# Designing a minibinder against a Pectobacterium ANR family regulator

The target is an ANR family transcriptional regulator from Pectobacterium.

Target sequence: MYLGVKINTAYLTAANHAAEYERARDFTQAKMMWLAALRHANTKDSGWCELRAEFCEKWVNKIEVTNG

Starting binder sequence: SNDEEELFELFMKLGDLFLELRQKAADKGEDLDKISKISNKALEFLQAVLDVLDGSINPSEIESLEFDEEEIEKIDPEIIKIMKKIKKIAKKR

Computed backbone of the complex, before any changes:
Amino acid sequence: MYLGVKINTAYLTAANHAAEYERARDFTQAKMMWLAALRHANTKDSGWCELRAEFCEKWVNKIEVTNG
Amino acid sequence: SNDEEELFELFMKLGDLFLELRQKAADKGEDLDKISKISNKALEFLQAVLDVLDGSINPSEIESLEFDEEEIEKIDPEIIKIMKKIKKIAKKR
Repeated sequence: MYLGVKINTAYLTAANHAAEYERARDFTQAKMMWLAALRHANTKDSGWCELRAEFCEKWVNKIEVTNG
Repeated sequence: SNDEEELFELFMKLGDLFLELRQKAADKGEDLDKISKISNKALEFLQAVLDVLDGSINPSEIESLEFDEEEIEKIDPEIIKIMKKIKKIAKKR
């Protein structure tokens, strides 16, 4: 296979699920899905997964402080 | 805070836009290098914003960050619009 196109369906599936959890404000599940996406990420996408997982964890803590 | 809630919404919108771009390129069988280059620049910017929120760097360091606005705008002008909004909010703290 030499098409020069890198299609990563497993990554995109997991990343879209993570985004759905973020929109639902379920940051615990969103973080878990970003870490799942990371398992399928190429080197160019792995930094994005790590940032989004870290962002989800940060927002879980901020929401708890705001609500408490 | 209200600013942190707005940042969260903008971070989500930016993530949604990059996922959409990656999905469209994958659907068309296009090379992802251009989109990855821009998302990596956004990653550097967003990491700096998180560091400002943590108090690790000065908000003025956000002002000095450069990204390739013309190249990003060619791909999706909404992306650069959102990054500029995030930048303004991070400046205010």

All structures and outcomes here are computed predictions about the interface, not measurements.

## E20R

E20, on the binder's first helix, makes no lasting contact with the target. With arginine there, predicted binding is stronger, and this mutant becomes the current lead. R20 finds no partner either, and binder M12 stops touching target R23, so the contacts do not explain the gain.

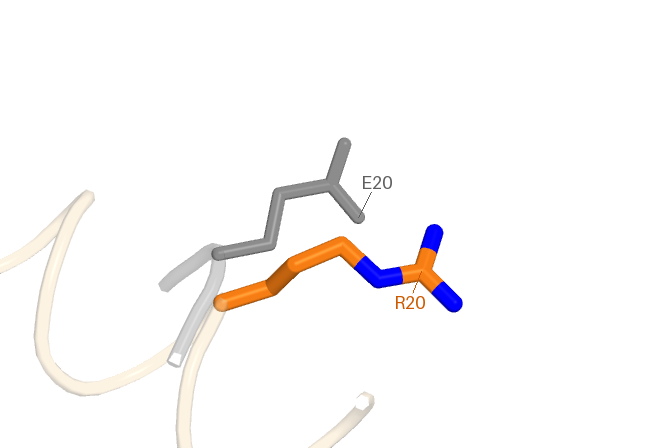
E20R, with no target residue near enough to draw; close-ups show the old side chain in gray, the new in orange and target residues in blue. Each close-up shows one of several predicted models, with close polar atoms joined by dashes; the description keeps to bonds found in a majority of the models.

## S36R

On the binder's second helix, S36 rests against target K44. Computed binding goes down with S36R. The arginine still touches K44, and pairing two positive charges probably costs more than the contacts gained elsewhere repay.

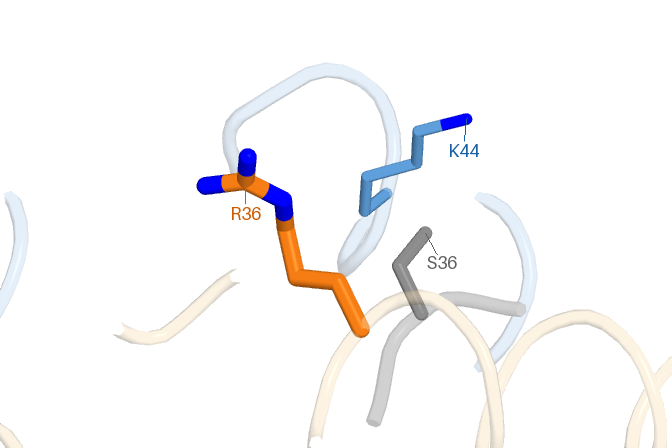
S36R beside target K44.

## A26K

Binder A26, late in the first helix, lies against target I7. Lysine makes predicted binding weaker and leaves no reliable model of the complex. A charge may be unwelcome beside this hydrophobic residue.

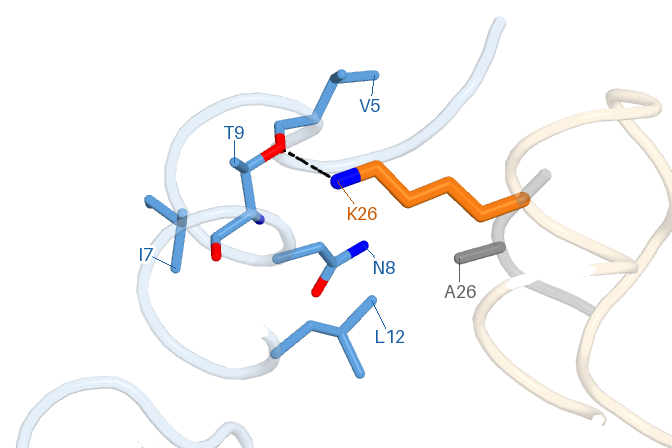
A26K with target V5, I7, N8, T9 and L12.

## A26F

The same alanine next to target I7 now becomes phenylalanine. Computed binding holds about level, and the current lead keeps A26. The ring reaches target V5, N8 and L12, suggesting that the lysine's problem is charge rather than size.

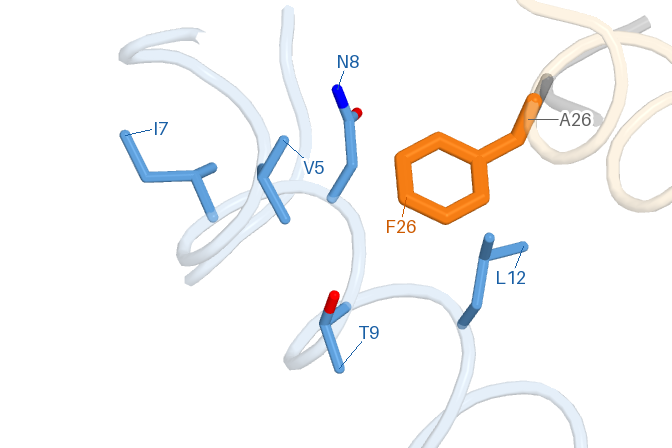
A26F with target V5, I7, N8, T9 and L12.

## L43M

Binder L43, in the second helix, nestles against target G47, W48 and L51. L43M leaves predicted binding essentially unchanged and is not kept. Methionine touches the same residues, so the patch seems to accept either greasy side chain.

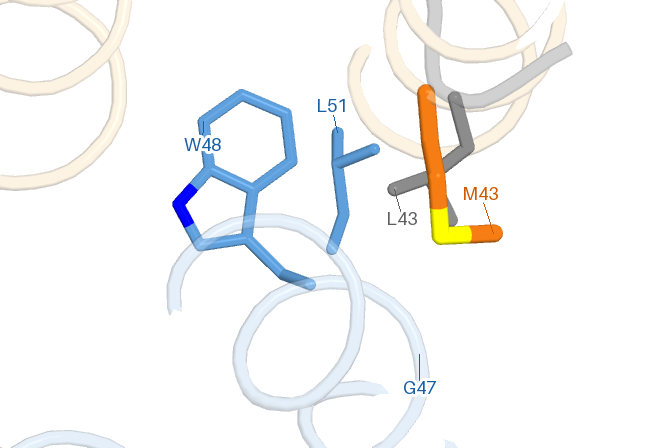
L43M against target G47, W48 and L51.

## Q23I

From the first helix, binder Q23 grazes target L12 and N16. Computed binding goes down with isoleucine, and the binder's placement becomes uncertain. A branched side chain unable to hydrogen-bond may be a poor neighbor for N16.

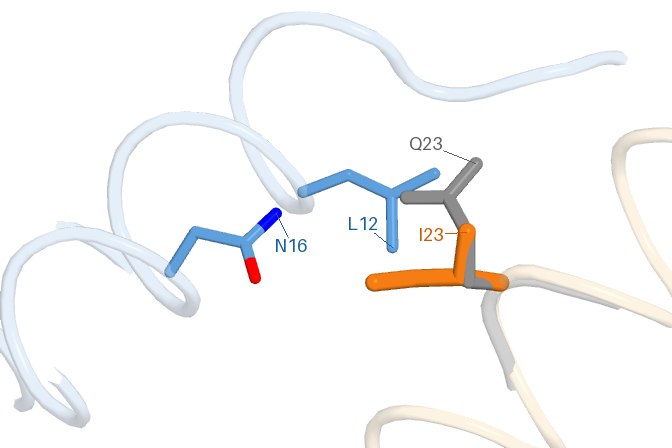
Q23I near target L12 and N16.

## L7R

Binder L7, early in the first helix, only brushes target W59. Predicted binding is weaker for the arginine mutant, which has no dependable bound structure. The new charge may sit badly near target K58 and K62, which flank the tryptophan.

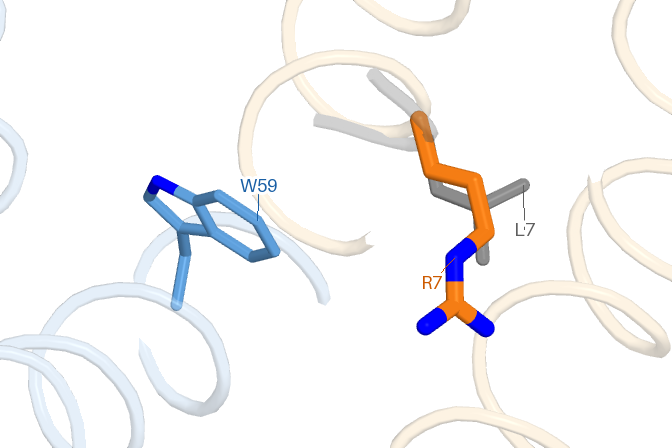
L7R near target W59.

## L46F, L53E and D54N

This mutant alters the binder's second helix, where L46 contacts target W48 and L51, L53 skims target W59, and D54 forms a salt bridge with target K58. Computed binding goes down, and no trustworthy complex emerges. Crowding, a misplaced charge or the loss of an ion pair could each contribute, but their effects cannot be separated.

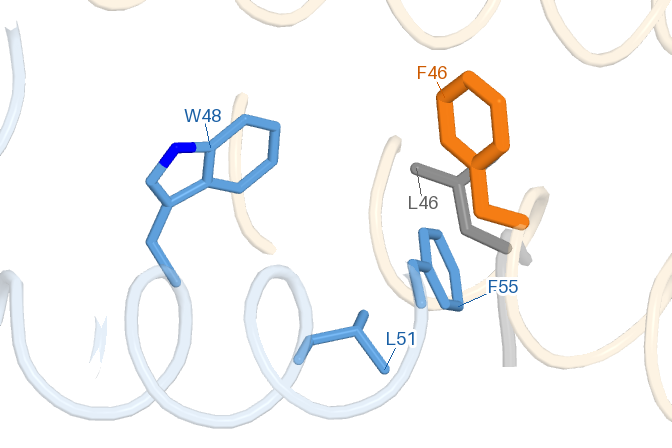
L46F with target W48, L51 and F55.

## R22Y

In the first helix, binder R22 touches target L12 and forms a salt bridge with target D45. Tyrosine gives weaker predicted binding. The docking is unresolved, but a neutral ring cannot replace the charge pair, which is the likely cause.

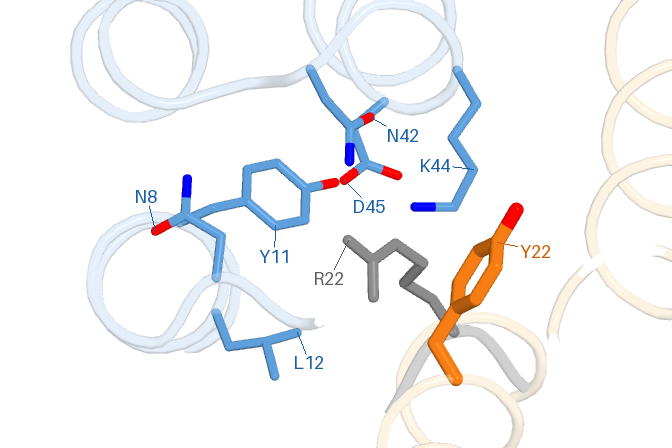
R22Y with target N8, Y11, L12, N42, K44 and D45.

## L32I

Binder L32, near the start of the second helix, has no consistent partner on the target. With L32I, computed binding stays much the same. Isoleucine reaches target K44, apparently to little effect, and the current lead retains leucine.

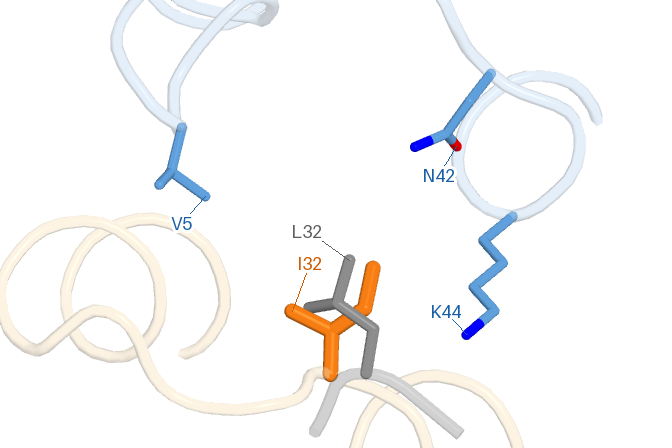
L32I with target V5, N42 and K44.

## L7Y

Binder L7, at the edge of target W59, is next replaced by tyrosine. Predicted binding is about equal to that of the current lead, which stays in place. The ring meets target F55, while binder F11 gains contact with target R52 and binder D51 pairs with target K58. This position appears to tolerate a neutral aromatic better than arginine.

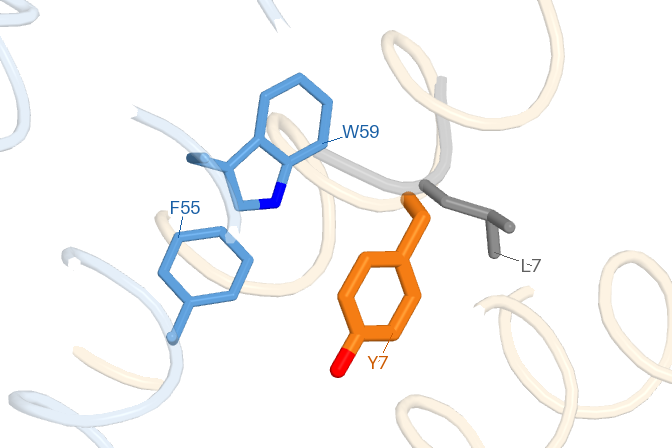
L7Y near target F55 and W59.

## L19S, E30A and L46I

Binder L19, in the first helix, contacts target A15 and N16; loop residue E30 has no regular partner; and L46 leans on target W48 and L51. Together, the mutations send computed binding sharply down, with no credible bound arrangement. Shrinking residue 19 and reshaping residue 46 may loosen both helices at once, though no single mutation can be blamed.

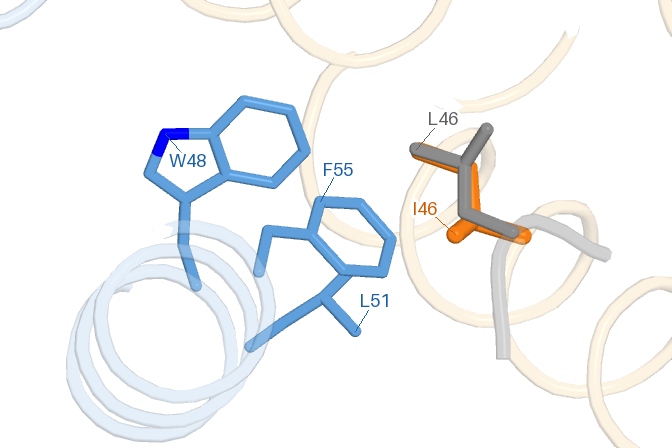
L46I with target W48, L51 and F55.

## G15D

Binder G15, midway along the first helix, lies just within reach of target W48 and R52. Predicted binding is weaker with aspartate, and the complex is poorly defined. Although R52 offers an opposite charge, there may be too little room, and target E22 nearby could repel the acid.

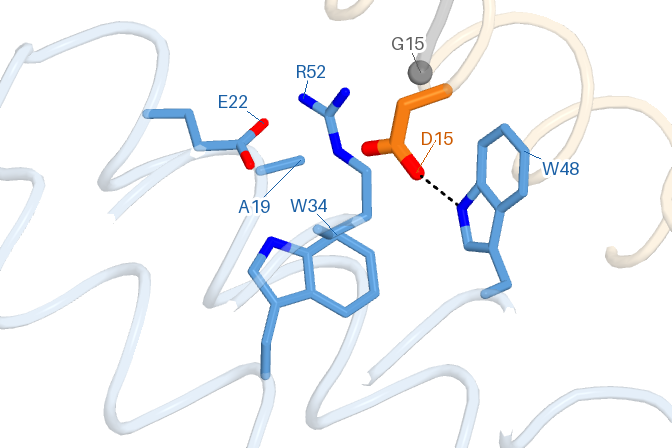
G15D with target A19, E22, W34, W48 and R52.

## L19Q

Binder L19, which sits against target A15 and N16, now changes alone, to glutamine. Computed binding goes up, making this mutant the current lead. Q19 contacts target A19 and W34 and hydrogen-bonds to target W48. Binder S36 and N40 also gain hydrogen bonds, to target D45 and the K44 backbone respectively, while binder F8 leaves target F27. Glutamine probably suits the site by filling similar space while offering a polar tip.

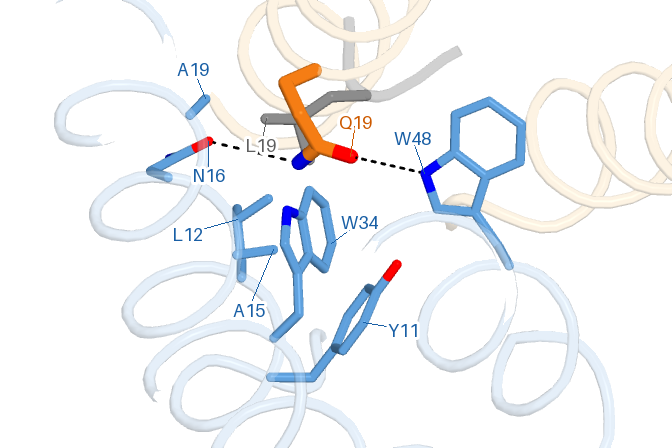
L19Q with target Y11, L12, A15, N16, A19, W34 and W48.

## D54A

Binder D54 pairs with target K58 but also sits near the like charge of target E54. Alanine makes predicted binding weaker. It scarcely reaches K58, and binder Q19 loses its hydrogen bond to target W48. The salt bridge seems to be worth more than relief from the repulsion.

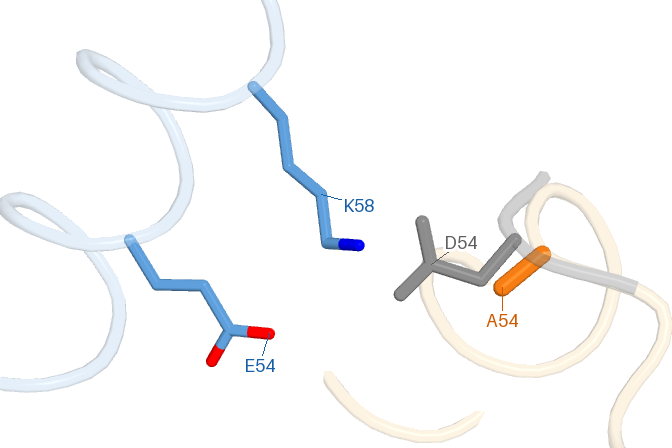
D54A between target E54 and K58.

## R22T

Binder R22, still salt-bridged to target D45, is replaced by threonine. Computed binding goes down steeply, and the binder cannot be placed with confidence. Like tyrosine, threonine lacks the charge, and its short reach may explain the larger loss.

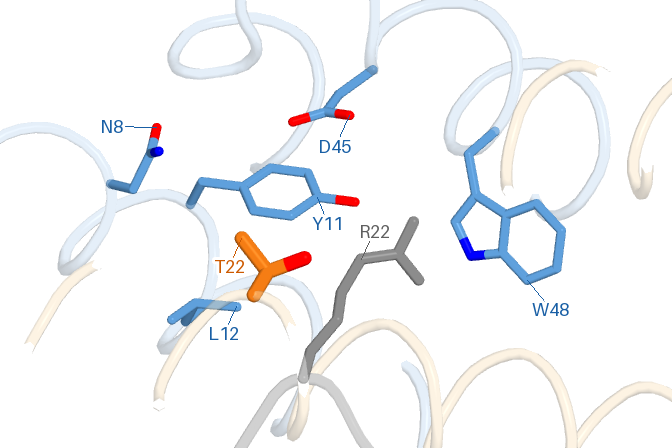
R22T with target N8, Y11, L12, D45 and W48.

## F8Y, M12H and E44K

In the binder's first helix, F8 lies on target F55, K58 and W59, and M12 on target E22, F27 and F55. Binder E44, in the second helix, has no stable target contact. Predicted binding is stronger for the combined mutant, which becomes the current lead.

Binder Y8 keeps the old contacts and adds target K62. Binder H12 hydrogen-bonds to target E22 and touches target R23, F55 and W59, whereas the new lysine finds no partner. Binder Q19 gives up its contact with target W34 and its bond to W48, and gains A15. Rings with polar groups plausibly suit this mixed aromatic and charged surface, but the mutations share the credit.

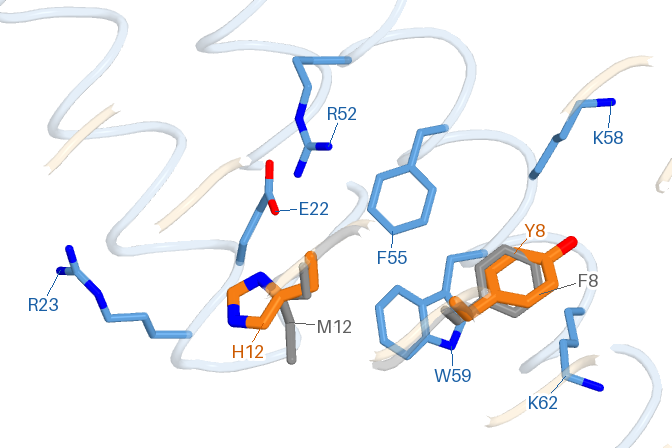
M12H and F8Y with target E22, R23, R52, F55, K58, W59 and K62.

## The final design

The best design carries F8Y, M12H, L19Q, E20R and E44K. Its interface is modelled with confidence, and its predicted binding is much stronger than that of the starting binder.

Final binder sequence: SNDEEELYELFHKLGDLFQRLRQKAADKGEDLDKISKISNKALKFLQAVLDVLDGSINPSEIESLEFDEEEIEKIDPEIIKIMKKIKKIAKKR

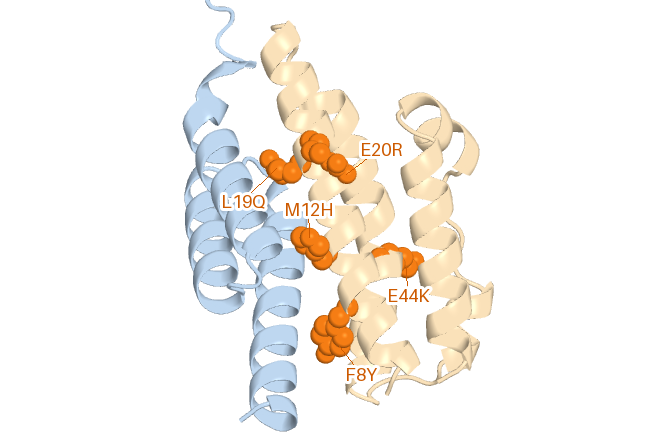
The final complex, with the target in pale blue, the binder in pale orange and side chains that differ from the start as orange spheres.

## What this target wants from a binder

The predictions favor a hydrophobic center: binder F11, F18, L43, L46 and L50 cover target W48, L51 and F55. Around it, they favor side chains that combine packing with polarity. Binder Y8 lies over target F55 and W59, H12 hydrogen-bonds to target E22, and Q19 and Q23 both hydrogen-bond to target N16 in the final model.

Complementary charges complete the modelled interface. Binder R22 with target D45 and binder D54 with target K58 are the best-supported pairs, since removing either charge lowers computed binding. Binder E9, D16 and D33 pair with target R25, R23 and K44, respectively. Arginine at binder position 20 is also favored, despite having no direct partner.

The predictions disfavor arginine at binder positions 7 and 36, lysine at 26, aspartate in place of G15 and isoleucine in place of Q23. Extra aromatic bulk at 7 or 26 is tolerated but brings no computed gain.